# Nanobody mutations against a Saprospirales heme-binding protein

Target, a heme-binding protein from Saprospirales: MKNILFLFLLILICINAGKAQETQPTFDLTLQGANQIMAAAVQYATSHHAPGAAITIVDDAGTMVLMQRMDGTFLISSEISYHKAQSAALFRFPTSKLEDNINNGRFALLSTGETSLKGGIPIVYHNNVIGAIGVSGAATADQDVEIATAGLTAAFLNEQ

Starting nanobody, numbered sequentially along its chain: QVQLVESGGGLVQPGGSLRLSCAASGSISNFLVIGWYRQAPGEQRESVASMTSGGSTNYADSVKGRFTISRDNAKNTVALQMNSLKPEDTAVYYCHARRESNWRLREYWGQGTQVTVSS

Computed backbone of the complex, before any changes:
């Protein structure tokens, strides 16, 4: 009797897992959503006295939606923030994970050609990556992450 | 894998206070963002307060100065202190978090706790 119940449970799991769909609806990050995230990130950087910040928001394909560089920010930071955002969007996880893996000896990640520096974080809505934020030029790589994460406190003030 | 359980809701008179608590089944120091949403009947769910692992906070304009989000890493909880409550604060309050799990960034929702502000 226990073996029969176990087989029924396995069958139910397999049946539910076996359904495939040819398409699925997605969510697109709007400029309004990007502006809200940007404003929160800039406000955090300002209120925490970051020496600078370049902040880039991309869509889920890694294409630029919005970028702001605060005055006094180290000039390469605009490009680096964009590349951090792209990597987070395309890998669908924070670039801190890429950096940590490289620091722990997985040097093969360098061969992907993607930026593996901390400061890129996916923007998630209903468990879908719909974009990413990248930050560079703060006092430390950890502050880059803090600024990026603070921006995410303003993603999605209204849930549809 | 992660479960969020809200508590502390109830009925309170206008001008009163409540403290909501969200207990997490995993460490809250590993969450990127954790916080509170609310939904009144017939309305969209709206963000109320949120906090990053680094302590940055964001509040809805309608609750600034009245609500305070805090966390206790030792108890693995996030709290929302709600003061000077108004009838328009009546809603179901949901704990919400974003966390990395299995190399993916995921959202988690609690089941909600009712807050009613009424004479």
């Amino acid at each position: 009797m226990k073996n029969i119940l176990f087989l029924f449970l396995l069958i139910l799991i397999c049946i539910n897992a076996g359904k495939a769909q040819e398409t699925q609806p997605t969510f697109d990050l709007t400029l309004q959503g990007a502006n809200q995230i940007m404003a929160a990130a800039v406000q955090y950087a300002t209120s925490h006295h970051a020496p600078g910040a370049a902040i880039t928001i991309v869509d889920d394909a890694g294409t630029m939606v919005l970028m702001q560089r605060m005055d006094g920010t180290f000039l390469i930071s605009s490009e680096i923030s964009y590349h951090k955002a792209q990597s987070a969007a395309l890998f669908r996880f924070p670039t801190s994970k890429l950096e940590d893996n490289i620091n722990n000896g997985r040097f093969a990640l360098l061969s992907t050609g993607e930026t593996s520096l901390k400061g890129g974080i996916p923007i998630v809505y209903h468990n879908n990556v719909i974009g990413a934020i990248g930050v560079s030029g703060a006092a430390t790589a950890d502050q880059d992450v803090e600024i990026a994460t603070a921006g995410l406190t303003a993603a999605f003030l209204n849930e549809q | 894998q992660v479960q969020l359980v809200e508590s502390g809701g109830g009925l309170v008179q206008p001008g009163g206070s409540l403290r909501l608590s969200c207990a997490a089944s995993g460490s809250i120091s590993n969450f990127l963002v954790i916080g509170w949403y609310r939904q009144a009947p017939g309305e969209q769910r709206e963000s109320v307060a949120s906090m990053t692992s680094g302590g940055s906070t964001n509040y809805a304009d309608s609750v600034k100065g009245r609500f305070t989000i805090s966390r206790d890493n030792a108890k693995n909880t996030v709290a929302l202190q709600m003061n000077s409550l108004k009838p328009e604060d009546t809603a179901v309050y949901y704990c919400h978090a974003r966390r990395e799990s299995n190399w993916r960034l995921r959202e988690y929702w609690g089941q909600g706790t009712q807050v009613t502000v009424s004479s």

All structures and binding effects described here are computed predictions that have not been tested by experiment.

## Step 1: Leu105Tyr

Leu105Tyr, in the nanobody's CDR3 loop, left predicted binding essentially unchanged. The mutation replaced an aliphatic side chain with a larger aromatic one bearing a hydroxyl. Neither the starting design nor the mutant could be placed reliably on the target, so their contacts could not be compared. The starting design remained the baseline.

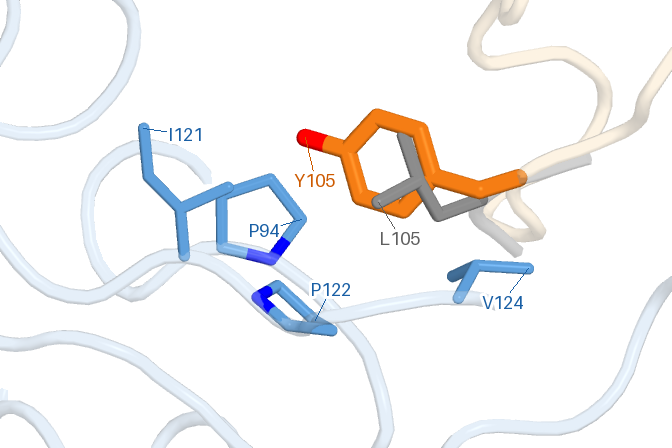
Leu105Tyr with target Pro94, Ile121, Pro122 and Val124, showing the old side chain in gray, the new one in orange and target residues in blue. In every panel, a dashed line is a polar contact in that particular model; the text goes by what most predictions agree on, which may be fewer bonds.

## Step 2: Arg106His

Predicted affinity fell with Arg106His in CDR3. A long, positively charged side chain gave way to a shorter, mostly neutral ring. The binding orientation was uncertain both before and after, leaving no contact to explain the decline, and Arg106 was retained.

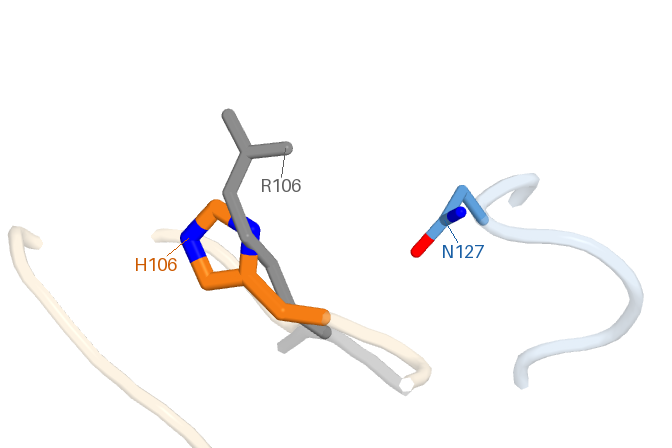
Arg106His with target Asn127.

## Step 3: Glu107Asn

The CDR3 mutation Glu107Asn weakened predicted binding. Asparagine can still form hydrogen bonds, but it is shorter than glutamate and uncharged. With no dependable model of either complex, the two differences could not be separated. The baseline kept Glu107.

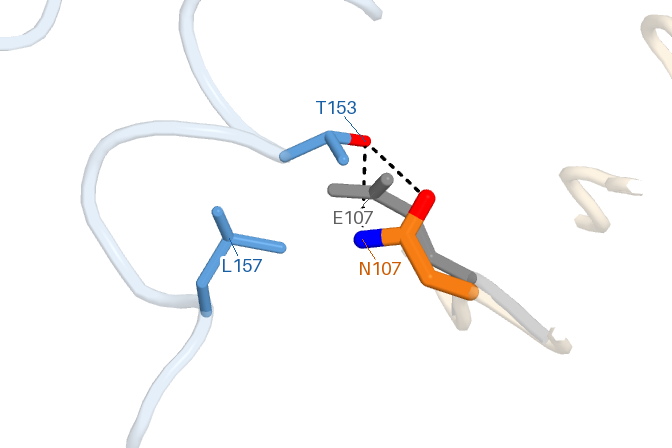
Glu107Asn with target Thr153 and Leu157, the old binder superimposed on the new pose.

## Step 4: Glu100Tyr

With Glu100Tyr, also in CDR3, predicted binding was weaker. Exchanging a negative charge for an aromatic ring offered more surface for packing, but the nanobody still found no well-defined position on the target. The mutation was dropped.

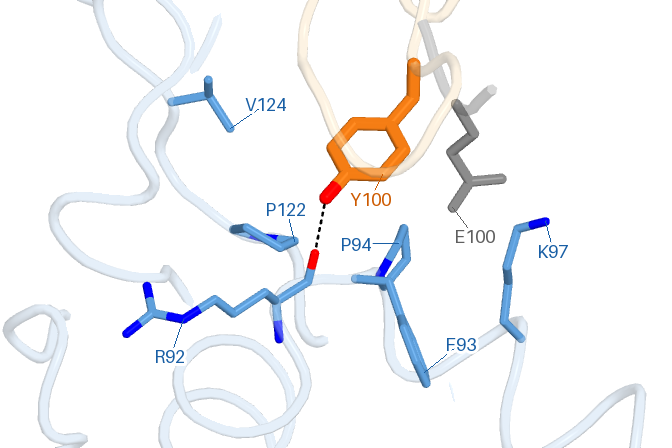
Glu100Tyr with target residues including Arg92, Phe93, Pro94 and Lys97.

## Step 5: Trp103Phe

Trp103Phe lowered predicted affinity and was not kept. This CDR3 position stayed aromatic but lost ring area and the indole NH, a hydrogen-bond donor. Both complexes were too uncertain to show whether either feature mattered.

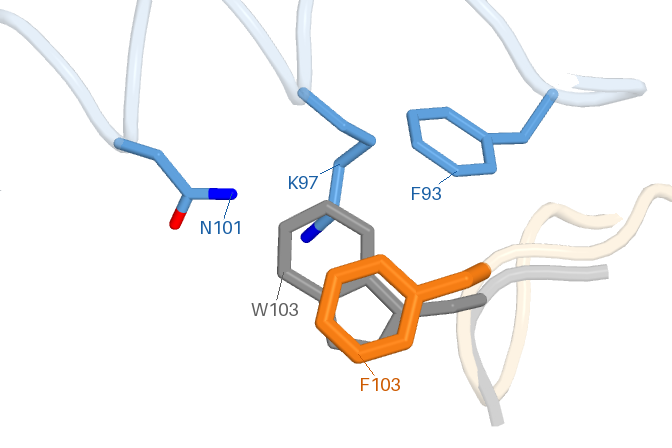
Trp103Phe with target Phe93, Lys97 and Asn101.

## Step 6: Thr52Arg

In CDR2, Thr52Arg gave weaker predicted binding. It put a long, charged side chain in place of a compact, neutral one. The added bulk or charge may have been hard to accommodate, although no reliable interface was available to confirm this. Thr52 stayed in the baseline.

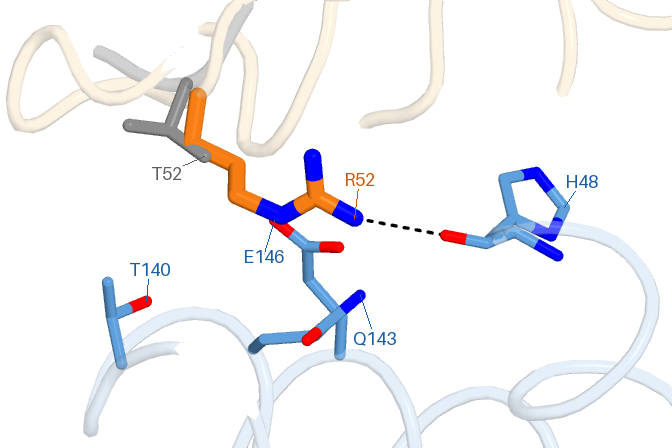
Thr52Arg with target His48, Thr140, Gln143 and Glu146, the old binder superimposed on the new pose.

## Step 7: Trp103Tyr

Predicted affinity declined with Trp103Tyr. Unlike phenylalanine, tyrosine supplied a hydrogen-bond donor at this CDR3 position, yet the placement remained unresolved. The two results together suggested a preference for tryptophan's larger ring system, and Trp103 was kept.

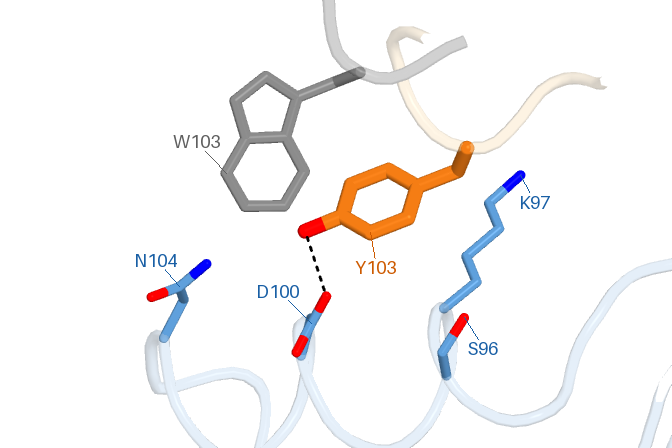
Trp103Tyr with target Ser96, Lys97, Asp100 and Asn104, the old binder superimposed on the new pose.

## Step 8: Arg106Pro

Arg106Pro weakened predicted binding and was discarded. Besides removing the charge, proline restricts the backbone and lacks an amide hydrogen, so it could have reshaped CDR3. Neither model was secure enough to test that explanation.

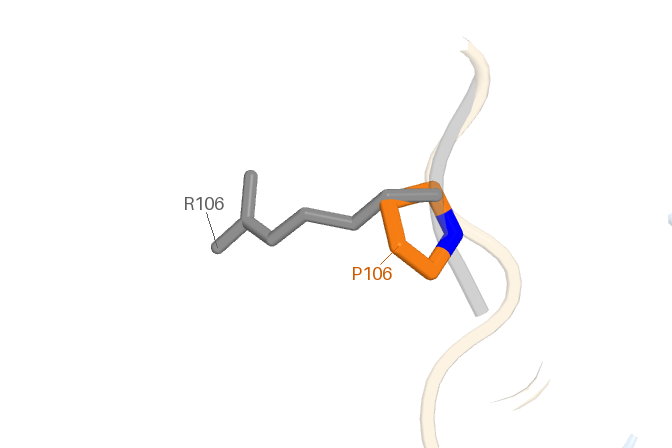
Arg106Pro, with the old binder superimposed on the new pose and no target residue near enough to draw.

## Step 9: Leu32Thr

The CDR1 mutation Leu32Thr reduced predicted affinity. Threonine is smaller and more polar than leucine and offers less hydrophobic surface. The docking stayed ambiguous, so no particular lost contact could be identified. Leu32 was retained.

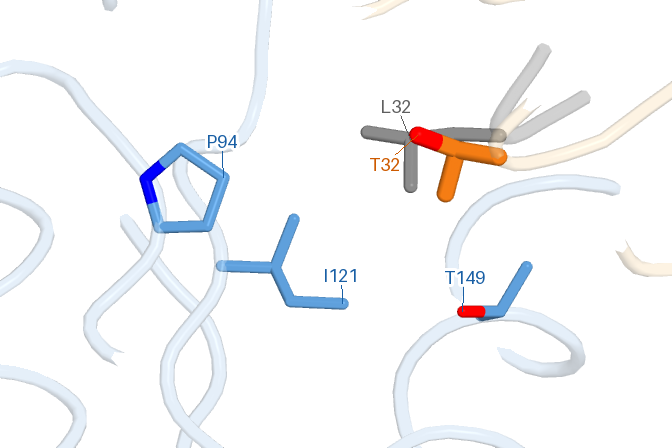
Leu32Thr with target Pro94, Ile121 and Thr149.

## Step 10: Arg106Ile

Predicted binding was weaker with Arg106Ile, which placed a branched hydrophobic side chain in CDR3. Histidine, proline and isoleucine had all fared worse than arginine, suggesting that its length or charge was useful, though no trustworthy contacts supported this. The starting design was still the baseline.

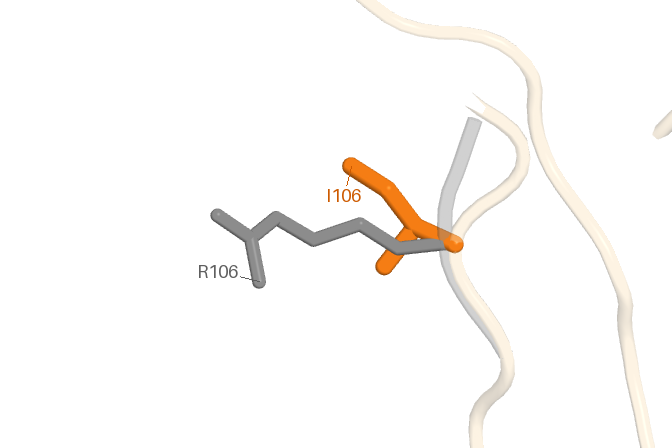
Arg106Ile, with the old binder superimposed on the new pose and no target residue near enough to draw.

## Step 11: Ser56Ala

Predicted affinity rose sharply with Ser56Ala in CDR2. Where the baseline had lacked a defined orientation, the mutant settled onto the target, with Ala56 resting against the target's helical residues Tyr44 and Ala150.

An aromatic ring and a methyl group form a largely nonpolar patch. Alanine probably suited it because it is small and avoids the cost of burying serine's hydroxyl without a hydrogen-bond partner. This remained an inference, since the serine version gave no reliable contacts for comparison. The Ser56Ala design became the baseline.

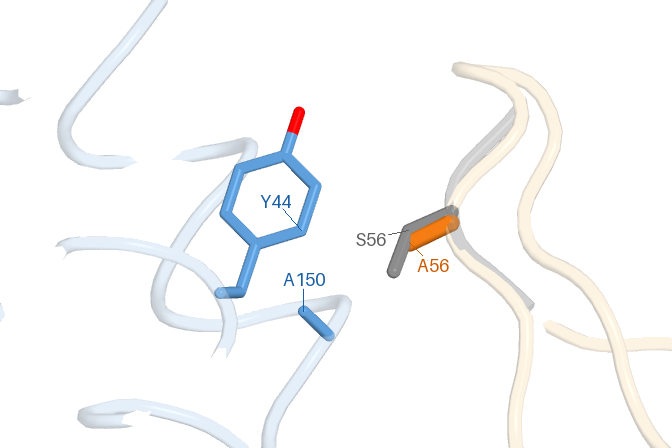
Ser56Ala with target Tyr44 and Ala150.

## Step 12: Glu107Leu

Glu107Leu made predicted binding much weaker. In the baseline, this CDR3 glutamate lay against Val124 and Tyr125 on a target strand. Its side chain hydrogen-bonded to the backbone of the adjoining loop at His126 and Asn127, and its own backbone also bonded to Asn127. It sat close to a like charge, target Glu159.

Leucine removed that potential repulsion but could not form side-chain hydrogen bonds, and the defined binding orientation was lost. The polar bonds therefore appeared to matter more than the unfavorable charge. Glu107 was retained.

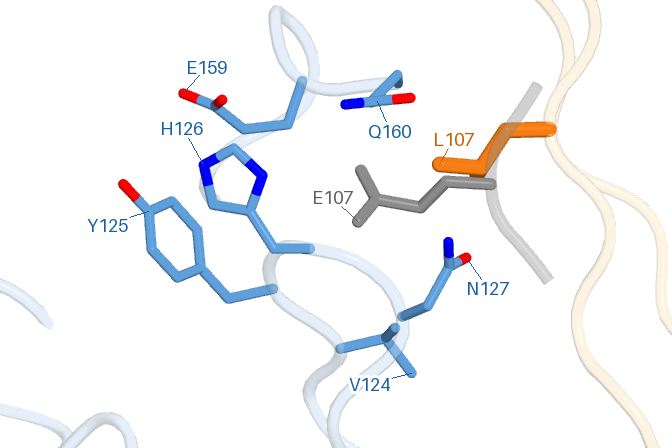
Glu107Leu with target residues including Val124, Tyr125, His126, Asn127 and Glu159.

## Step 13: Arg99Ala

Arg99Ala strengthened predicted binding. Neither arginine nor alanine at this CDR3 position made persistent contact with the target, so the contacts did not explain the gain. Removing a long, charged side chain may have acted indirectly on the loop's conformation. The baseline became Ser56Ala/Arg99Ala.

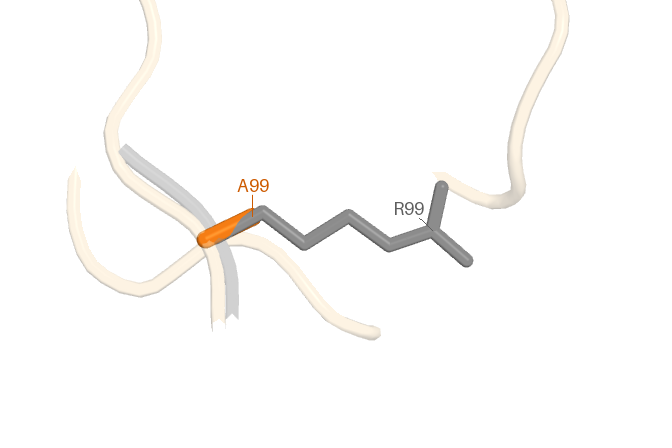
Arg99Ala, with no target residue near enough to draw.

## Step 14: Glu107Asp

With Glu107Asp, predicted affinity fell steeply. The baseline glutamate still met target Val124 and Tyr125 and bonded to the backbone of His126 and Asn127, whereas the aspartate mutant had no dependable placement.

Aspartate keeps the charge but is one methylene shorter, so it may have failed to reach the target backbone while remaining near the like charge of Glu159. Taken with the asparagine and leucine results, this suggested that the position needed both glutamate's reach and its hydrogen-bond-accepting tip. The baseline was unchanged.

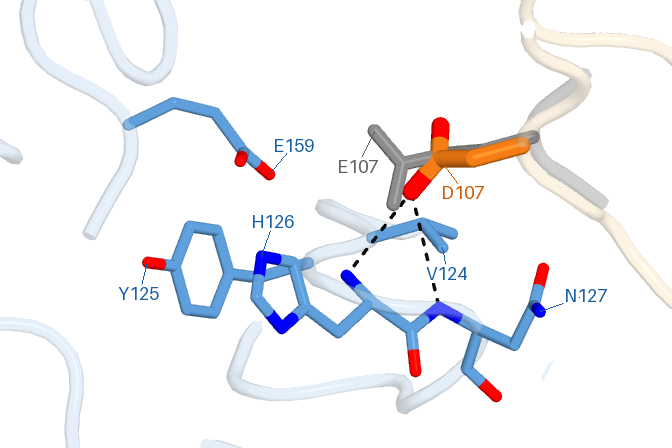
Glu107Asp with target Val124, Tyr125, His126, Asn127 and Glu159.

## Step 15: Thr52Ser

Predicted binding was stronger with Thr52Ser in CDR2. Serine maintained threonine's contact with target Thr149, and the nanobody's nearby Ser50 gained a contact with target Thr153 on the same helix. Losing a methyl group may have let CDR2 sit closer to that helix. A preference for a small residue also fitted the earlier arginine result, although that came from a different baseline. The mutation was kept.

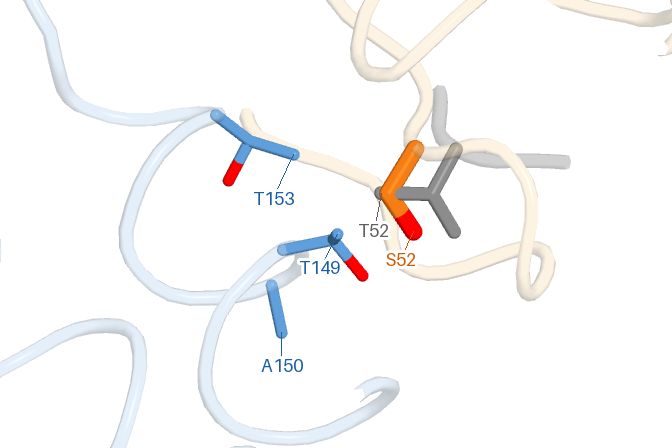
Thr52Ser with target Thr149, Ala150 and Thr153.

## The Thr52Ser/Ser56Ala/Arg99Ala design

The best design combined Thr52Ser/Ser56Ala/Arg99Ala. Its predicted binding was far stronger than that of the starting nanobody, and its interface was modeled with confidence.

Final sequence: QVQLVESGGGLVQPGGSLRLSCAASGSISNFLVIGWYRQAPGEQRESVASMSSGGATNYADSVKGRFTISRDNAKNTVALQMNSLKPEDTAVYYCHARAESNWRLREYWGQGTQVTVSS

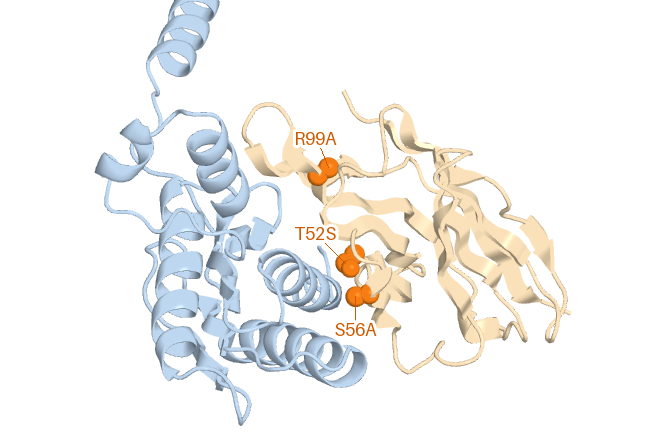
The final complex, with the target in pale blue, the nanobody in pale orange and the side chains that differ from the start as orange spheres.

## What the predictions favor

Against the target's helices, the predictions favored small CDR2 side chains: nonpolar Ala56 beside Tyr44 and Ala150, and Ser52 beside Thr149. The nanobody's Ser50 hydrogen-bonded to the backbone of target Thr153, a residue also touched by binder Asn58. In CDR1, hydrophobic Leu32 met target Thr149, and Val33 met Leu152 and Thr153.

In CDR3, they favored a full-length glutamate at 107 to bond with the target backbone at His126 and Asn127. The large aromatic Trp103 covered target Phe93, Lys97 and Asn101. Leu105 lay against target Pro122 and Val124, although tyrosine had made little difference there in the starting design. Alanine was preferred at 99, which had no lasting target contact.

Other contacts were modeled but never probed by mutation. Binder Arg98 hydrogen-bonded to the target backbone at Leu152 and Ala155. The framework held the target's C-terminal loop through a bond from Tyr37 to the Phe156 backbone, backbone pairing of Ser47 with Leu157 and of Arg45 with Glu159, and contact between Trp109 and Glu159.

Above all, the predictions argued against shortening Glu107, making it hydrophobic, or having serine's hydroxyl at 56. With less certainty, because those complexes were poorly defined, they also disfavored arginine at 52, threonine at 32, tyrosine at 100, smaller aromatics at 103, and histidine, proline or isoleucine in place of Arg106.